Walk-through: swaps on a three-helix minibinder against ribosomal protein L7/L12

The target was the bacterial 50S ribosomal protein L7/L12; the chain used may be only one domain of it. Target sequence: MSTVDLIINHITNQTMTYKMLREFTPFSLSEIKYRIEKNEPVMSVNDLKLDELKKIREVINRLNNLGTKVIVKDVTGEITLEVLNNMIASYEGIAEDTEEIDELMFSDED

The binder was a minibinder of 87 residues. Starting design: MSSSNGGLSKKEKIILLINEIRYIEVQIKELQQKIEKLKKAIKNADDDDDDKKEKKKKEIKIAKKIIKKHERKLEEFEEELKELLSQ

Co-folded model of the target and the binder:
Amino acid sequence: MSTVDLIINHITNQTMTYKMLREFTPFSLSEIKYRIEKNEPVMSVNDLKLDELKKIREVINRLNNLGTKVIVKDVTGEITLEVLNNMIASYEGIAEDTEEIDELMFSDED
Amino acid sequence: MSSSNGGLSKKEKIILLINEIRYIEVQIKELQQKIEKLKKAIKNADDDDDDKKEKKKKEIKIAKKIIKKHERKLEEFEEELKELLSQ
Repeated sequence: MSTVDLIINHITNQTMTYKMLREFTPFSLSEIKYRIEKNEPVMSVNDLKLDELKKIREVINRLNNLGTKVIVKDVTGEITLEVLNNMIASYEGIAEDTEEIDELMFSDED
Repeated sequence: MSSSNGGLSKKEKIILLINEIRYIEVQIKELQQKIEKLKKAIKNADDDDDDKKEKKKKEIKIAKKIIKKHERKLEEFEEELKELLSQ
């Protein structure tokens, strides 16, 4: 399983950053602190699961709004939020093509 | 890959294409698995349940059409990747 990983590069607004990471991850506060100190991922999602990618994008956006600096990595190395946004948009297009055809074909009762 | 992605570097475009190829390959595999489950359901169904069998056969036909659309898109992604790597 390949993942998109979220790593905290520089924490800002520490109380709110920890609160939010606790909301979106199963980790205890001490585990989150450890991962930040060791530059280990605080969140990892399957890079082929659209809903999981949308969730980590939401977390990234919220962290950026707090001023917390993050690094996003996948199997190829460090990626930008722009790359992640384009991954999500492309996967949405592929999923919509499948869903649109299914609705047209399956909804006709003959 | 989308026509709106003119700001991505060559490396970023390659990363996107690799991920698009991986994603669409999984979609094709999942549809193939759905077809196999439908074929088993038809084989195991009671012989007098023709309406349910015919509905599953229609689902198989539609799934095959979606696979063909995805295979064409996969070829487009692979061609674009080949072009970028040749630069």

Every structure and every binding outcome described here was computed by a structure prediction model, and none was measured in the laboratory.

The site on the target mixed two kinds of surface. Nonpolar side chains, among them the target's V83, M87, I94, I101, L104 and M105, offered greasy patches. Around them lay many acidic residues, including the target's D47, D74, E82, D97, E100, D102 and D108. The starting binder met this surface mainly with its second and third helices, while L8, in the loop before the second helix, lay against the target's E82. Along the second helix, the binder's L16 rested on N86 and M87, N19 hydrogen-bonded to D74, and R22 formed a salt bridge with D47. On the third helix, K69 and K73 both paired with D97. In each trial below, one or more swaps were made on the best design so far, called the baseline.

Trial 1. The swap was I to A at position 15, in the binder's second helix. Grafting it onto the baseline was predicted to improve the grip on the target. I15 had rested against the target's T76 and I79; A15 kept T76 and gave up I79. Nearby, the binder's E12 gained a hydrogen bond to T80, although it also sat close to the like-charged E82. On the third helix, I62 lost its contact with M105. A smaller side chain may simply have suited this spot better. A15 was carried forward into the baseline.

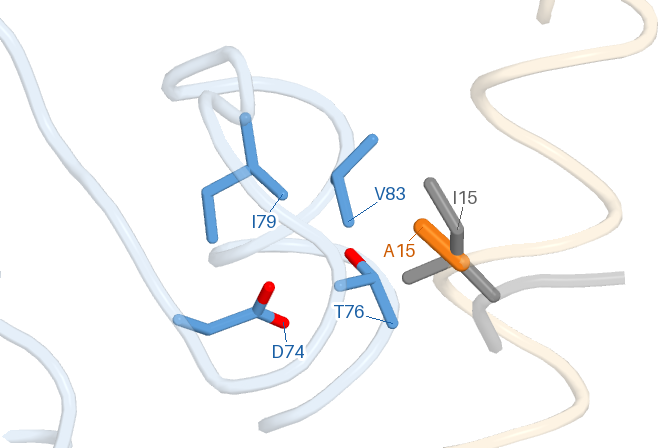
Close-up of the swap from I to A at position 15, with the old side chain in gray, the new one in orange and the target's D74, T76, I79 and V83 in blue. Throughout, dashed lines are the polar contacts of just the one model drawn; the discussion ignores those that don't recur across predictions.

Trial 2. The swap was L to R at position 8, in the loop before the second helix. The variant's predicted grip on the target was far looser than before. L8 had lain against the target's E82, whereas R8 settled into no lasting contact, not even with that acidic neighbor. The binder's E12 also lost its hydrogen bond to T80 and its contact with V83. The likely cost was trading a compact nonpolar side chain for a long charged one. The baseline kept L8.

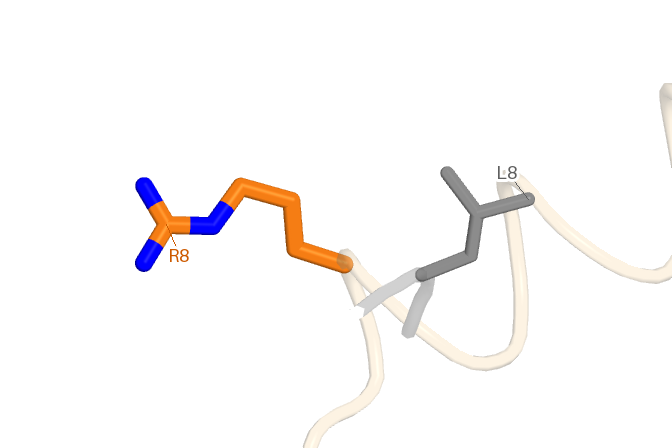
Close-up of the swap from L to R at position 8, the old binder laid onto the new pose, with no target residue close enough to be drawn.

Trial 3. The swap was R to K at position 22, in the second helix. R22K: no real change in binding, by prediction. R22 had hydrogen-bonded to the target's S2, formed a salt bridge with D47 and rested on L48, and K22 did all three. The one loss was elsewhere, where the binder's H70 no longer touched I94. Both side chains are long and positively charged, which probably explains why either could serve beside D47. The swap was not carried forward, so the baseline still had R22.

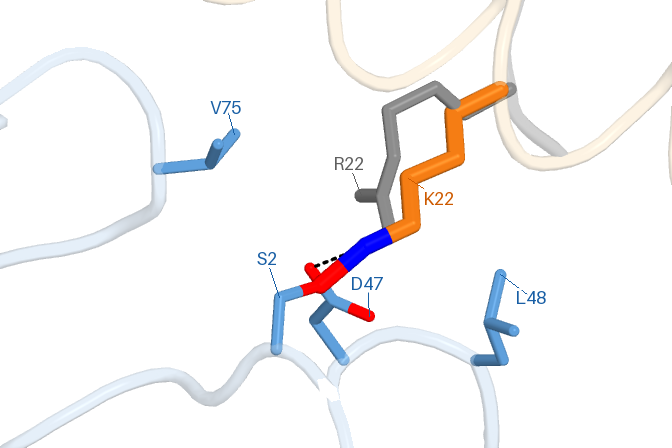
Close-up of the swap from R to K at position 22, with the target's S2, D47, L48 and V75.

Trial 4. The swap was L to F at position 16, in the second helix. Where it was made, the binder's predicted affinity slipped badly. L16 had rested on the target's N86 and M87; F16 kept both and added S90. The losses came from its neighbors: L8 left E82, and E12 gave up its hydrogen bond to T80. On the third helix, the binder's E59 now sat close to the like-charged D108. The bulkier aromatic ring may have fitted at the expense of the contacts around it. L16 stayed in the baseline.

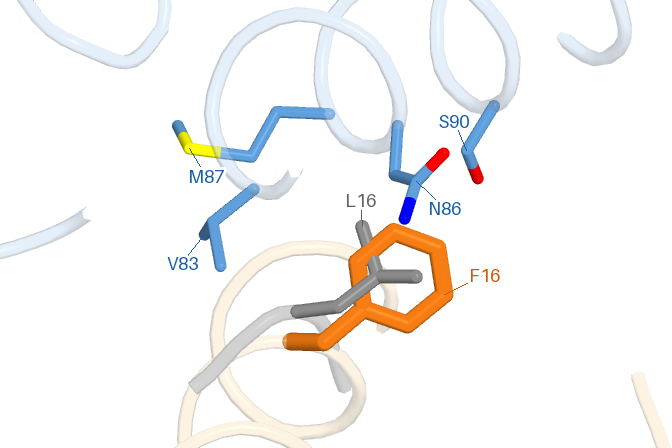
Close-up of the swap from L to F at position 16, with the target's V83, N86, M87 and S90.

Trial 5. Three swaps were made together: S to F at position 4, in the first helix; R to K at position 22; and E to I at position 59, in the third helix. Grafting them onto the baseline was predicted to improve its grip on the target. Neither S4 nor F4 had a steady contact, and K22 repeated the contacts of R22, as it had in trial 3. The visible change was at position 59. E59 had touched only the target's M105, while I59 reached I101, L104, M105 and D108. The binder's L31 and L38 also gained contacts, with I101 and M105, while I62 lost L104. Replacing an acidic side chain with a nonpolar one plausibly suited this greasy, acid-rimmed patch, but no trial tested I59 alone. All three swaps joined A15 in the baseline.

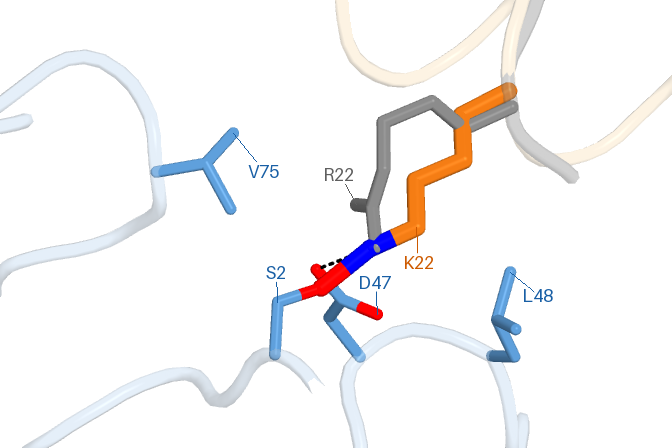
Close-up of the swap from R to K at position 22, with the target's S2, D47, L48 and V75.

Trial 6. The swap was I to L at position 62, in the third helix. The variant's predicted grip was no tighter or looser than before. I62 had rested on the target's I101, and L62 did the same while also touching E100. The two side chains are equally greasy and equal in size, so a similar result is unsurprising. The baseline kept I62.

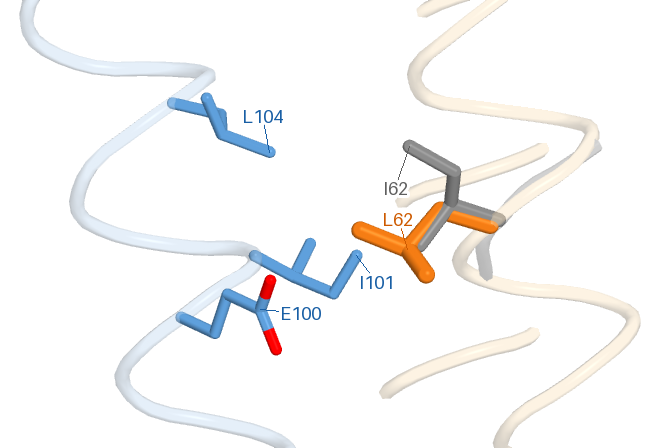
Close-up of the swap from I to L at position 62, with the target's E100, I101 and L104.

Trial 7. The swap was V to L at position 26, in the second helix. V26L: about the same binding, as modelled. V26 had lain against the target's L48, and L26 did too, with no other contact altered. One nonpolar side chain replaced another, and the slightly larger one seems to have been tolerated without adding anything. V26 remained in the baseline.

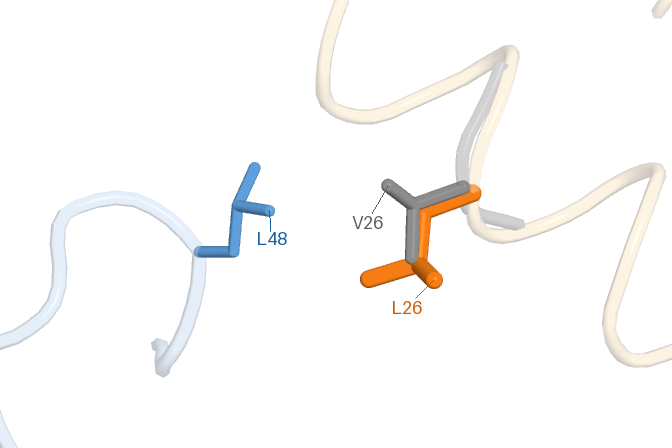
Close-up of the swap from V to L at position 26, with the target's L48.

Trial 8. Three swaps were made together: G to A at position 6, in the first helix; L to F at position 8; and K to R at position 52, in the third helix. Where they were made, the binder's predicted affinity slipped by a large margin. G6 had only grazed the target's E82, and A6 had no steady contact. F8 moved from E82 to V83 and N86. R52, like K52, made only marginal contact, near D108, E109 and D110. The binder's E12 lost its contacts with T80. The larger aromatic side chain at position 8 may have been the main disturbance, though the trial cannot separate the three. None was kept.

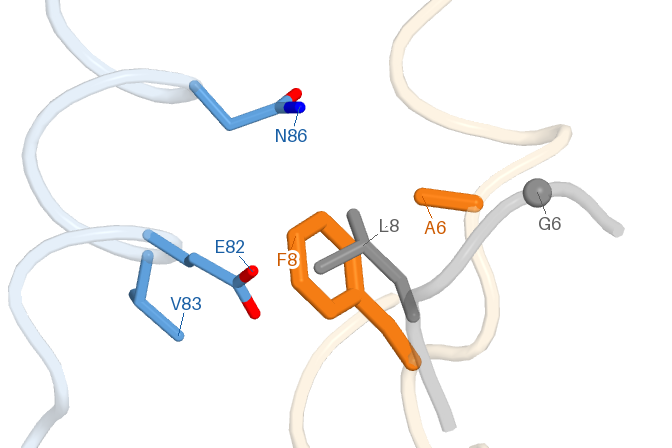
Close-up of the swaps from L to F at position 8 and G to A at position 6, with the target's E82, V83 and N86.

Trial 9. Three second-helix swaps were made together: K to E at position 11, L to H at position 16, and K to R at position 22. Grafting them onto the baseline was predicted to loosen its grip severely. K11 had been at the edge of contact with the target's E78, and E11 had no steady contact. H16 only skimmed N86, M87 and S90, where L16 had rested firmly on the first two. R22 kept its salt bridge with D47 but not the hydrogen bond to S2. L8 and E12 also lost contacts, with E82 and T80. A more polar ring in place of leucine probably suited the greasy contact with M87 poorly, but the swaps were not tested apart. The baseline was unchanged.

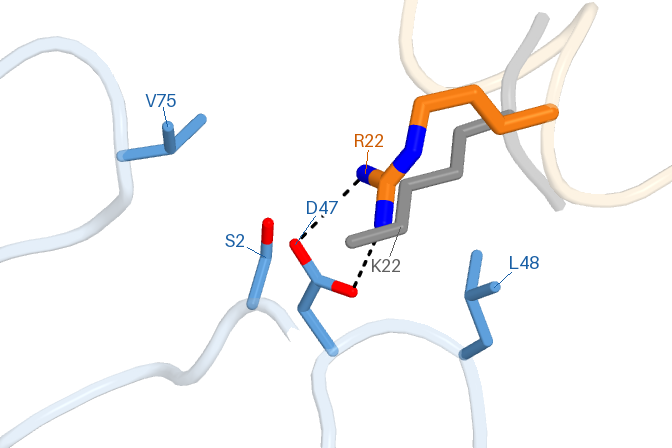
Close-up of the swap from K to R at position 22, with the target's S2, D47, L48 and V75.

Trial 10. Three swaps were made together: A to V at position 15 and I to L at position 18, both in the second helix, and I to R at position 66, in the third. The variant's predicted grip was looser than before. V15 still touched the target's T76, but L18 lost the contact that I18 had made there. R66 kept D97, gave up I101, and formed salt bridges with D97 and E100. Those new charge pairs evidently did not make up for whatever was lost, and the contacts do not show which swap was to blame. A15, I18 and I66 stayed.

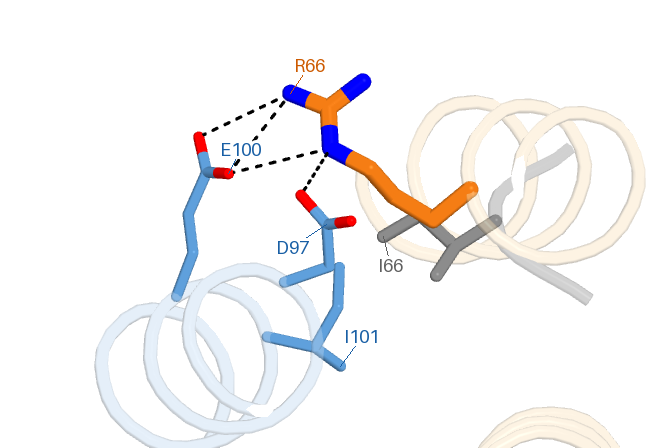
Close-up of the swap from I to R at position 66, with the target's D97, E100 and I101.

Trial 11. Three swaps were made together: L to F at position 16, E to Q at position 20, and I to P at position 62. L16F with E20Q and I62P: a far worse binder, by prediction. F16 again touched the target's N86, M87 and S90. Q20 kept the hydrogen bond to S90 but rested on Y91 instead of S90. P62 still met I101. Elsewhere, E12 lost its contact with T80, and I18 lost T76. Since F16 alone had fared just as badly on an earlier baseline, it probably contributed here, but the shares of the other two are unknown. The baseline kept all three original residues.

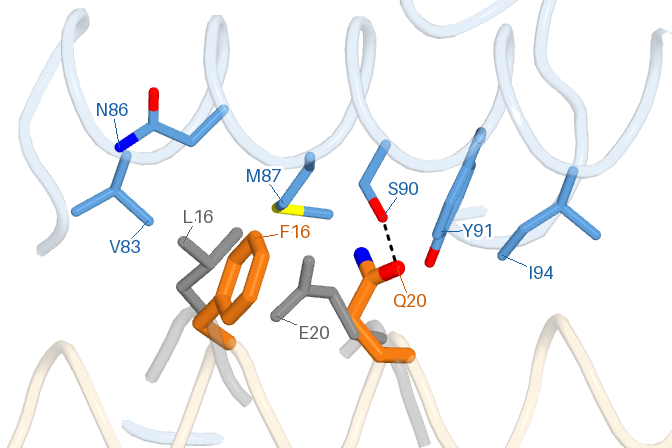
Close-up of the swaps from L to F at position 16 and E to Q at position 20, with the target's V83, N86, M87, S90, Y91 and I94.

Trial 12. Three swaps were made together: N to L at position 19 and L to E at position 38, both in the second helix, and K to A at position 69, in the third. Where they were made, the binder's predicted affinity slipped heavily. N19 had hydrogen-bonded to the target's D74, and its backbone had bonded to Y91; L19 lost both and touched only D47 and M87. E38 merely grazed M105, on which L38 had rested. A69 lost the salt bridge that K69 had formed with D97. Together the swaps removed polar and charged partners for an acidic surface, a likely cause, though their separate costs are unknown. None was carried forward.

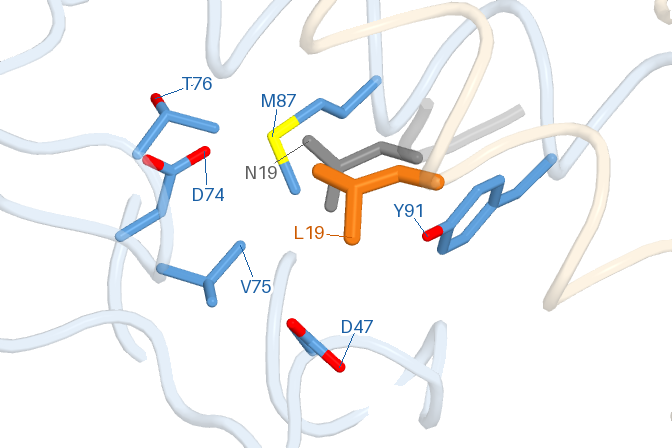
Close-up of the swap from N to L at position 19, with the target's D47, D74, V75, T76, M87 and Y91.

Trial 13. Three second-helix swaps were made together: E to Y at position 12, L to F at position 16, and I to F at position 24. Grafting them onto the baseline was predicted to loosen its grip drastically. E12 had hydrogen-bonded to the target's T80 and touched V83, but Y12 only brushed T76. F16 kept N86 and M87, and F24 kept I94. The side chain of K11 gained a hydrogen bond to the backbone of T76, while L8, I18 and N19 all lost contacts. Three added aromatic rings may have been too bulky for this face, although F16 was the only one tested alone. The baseline stood.

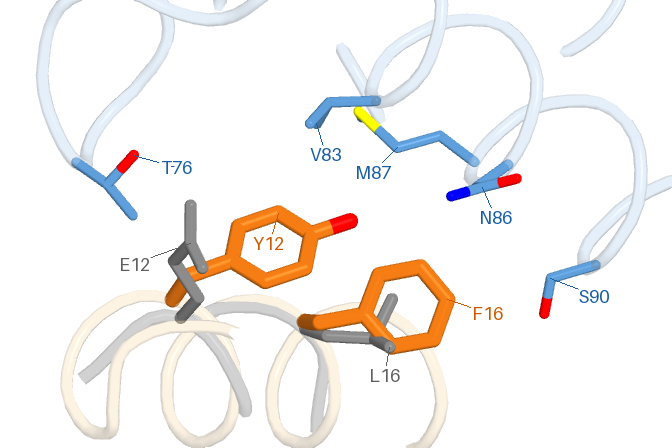
Close-up of the swaps from E to Y at position 12 and L to F at position 16, the old binder laid onto the new pose, with the target's T76, V83, N86, M87 and S90.

Trial 14. The swap was L to H at position 8. The variant's predicted grip was far looser than before. This is puzzling at first sight, because H8 still lay against the target's E82 and added a hydrogen bond to it. Farther along, I18 lost T76 and K22 lost its salt bridge with D47, while N19 and K69 gained contacts with Y91 and D97. The lost charge pair may account for part of the drop, but the contacts do not fully explain its size. L8 stayed.

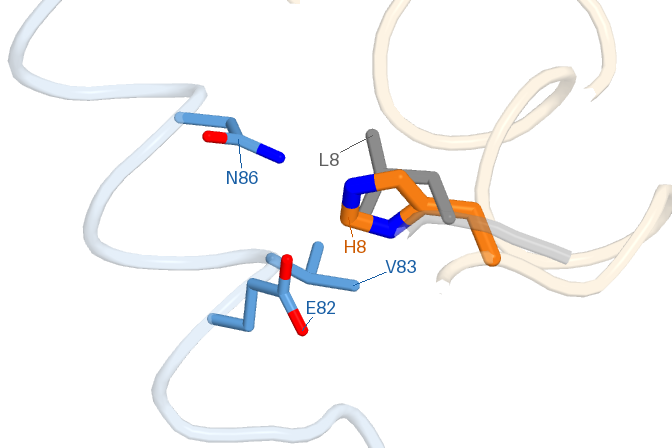
Close-up of the swap from L to H at position 8, with the target's E82, V83 and N86.

Trial 15. Three swaps were made together: L to V at position 8, Y to H at position 23, in the second helix, and A to M at position 63, in the third. L8V with Y23H and A63M: a much worse binder, as predicted. In the baseline, L8 had met the target's E82, Y23 had rested on L48, Y91 and I94, and A63 had touched I101. For the variant, the model could not place the binder with any confidence, so there are no new contacts to interpret and no way to divide the blame. The baseline kept all three residues.

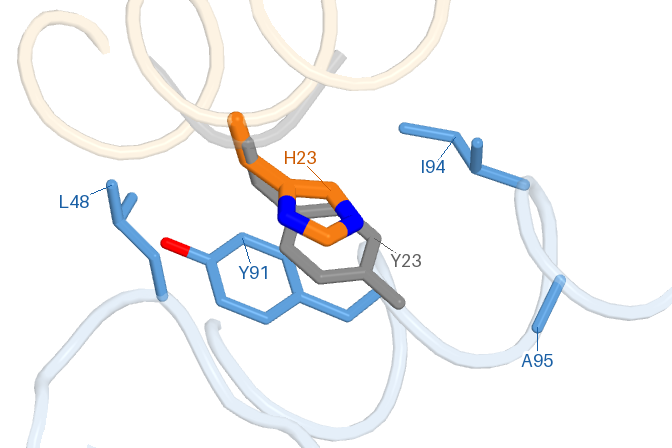
Close-up of the swap from Y to H at position 23, with the target's L48, Y91, I94 and A95.

Trial 16. Three swaps were made together: Q to R at position 27 and K to H at position 34, both in the second helix, and K to L at position 69. Where they were made, the binder's predicted affinity slipped. R27 kept the hydrogen bond to the target's T98 and gained a salt bridge with D102, but it left I94. H34 still touched M105 but lost K34's salt bridge with D102, and L69 lost K69's with D97. One charge pair was gained and two were lost, which may explain the result. The baseline did not change.

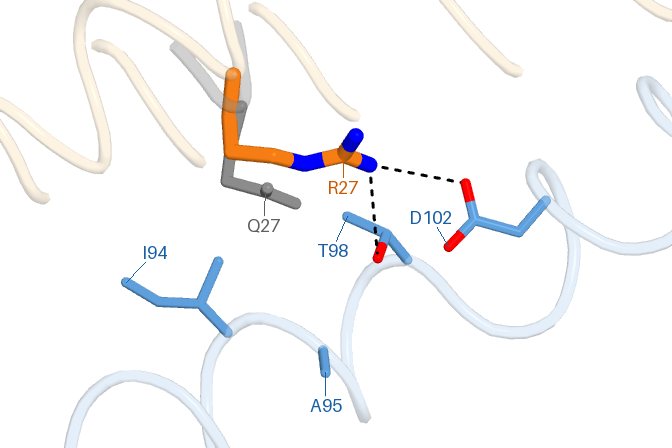
Close-up of the swap from Q to R at position 27, with the target's I94, A95, T98 and D102.

Trial 17. Three swaps were made together: K to R at position 22, Q to K at position 27, and I to V at position 66. Grafting them onto the baseline was predicted to leave its grip about the same. R22 kept the hydrogen bond to the target's S2 and the salt bridge with D47, but rested on V75 instead of L48. K27 still touched I94 without the hydrogen bond to T98, and V66 met D97 and I101 just as I66 had. Each new side chain was close in character to the old one or lost little, which fits the flat result. None was carried forward.

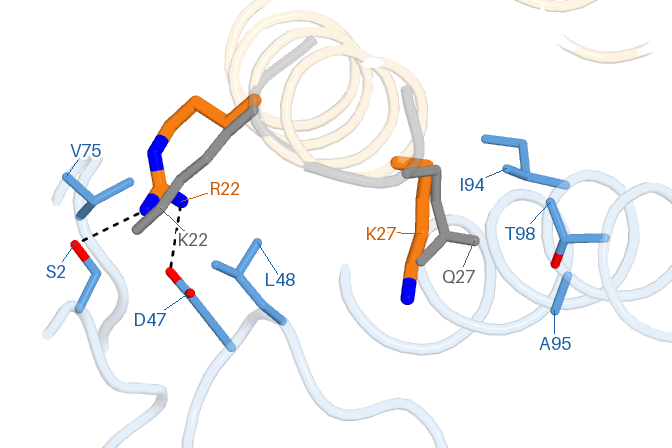
Close-up of the swaps from K to R at position 22 and Q to K at position 27, with the target's S2, D47, L48, V75, I94, A95 and T98.

The best design overall was therefore the baseline set in trial 5: the starting design with F4, A15, K22 and I59. It was predicted to bind better than the start. Its sequence: MSSFNGGLSKKEKIALLINEIKYIEVQIKELQQKIEKLKKAIKNADDDDDDKKEKKKKIIKIAKKIIKKHERKLEEFEEELKELLSQ

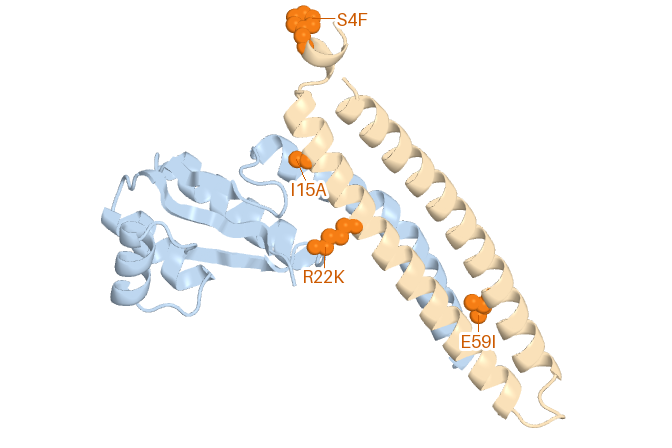
The whole complex, with the target in pale blue, the binder in pale orange and the side chains that differ from the starting design as orange spheres.

What this target wants, as far as the predictions go, is a nonpolar core with positive charge placed beside its acids. The binder's second helix carried much of the interface. The predictions favored leucine at positions 8 and 16: R8, H8 and F16 each fared far worse alone, and the other replacements there fell within losing combinations. Making a hydrogen bond to E82 was not enough to rescue position 8. At position 15 small alanine was favored over isoleucine, while valine was tried only in a losing group.

Beside D47, position 22 needed a long basic side chain, and lysine and arginine did about equally well. Lysines at 34 and 69, facing D102 and D97, and N19, facing D74, also look worth keeping, though they were replaced only in combinations. On the third helix, a nonpolar residue at 59 looks favorable near I101, L104 and M105, but it arrived with two other swaps. Position 62 accepted isoleucine or leucine, as position 26 accepted valine or leucine. Isoleucine or valine seemed to serve at 66, where arginine's added salt bridges came in a losing group.

The predictions therefore advise against bulky rings at position 16, polar or charged replacements at position 8, and, more tentatively, acidic residues facing this acidic surface or the loss of lysines that pair with it. They also suggest that one new contact is a poor guide by itself, since several variants gained contacts and were still predicted to bind less well.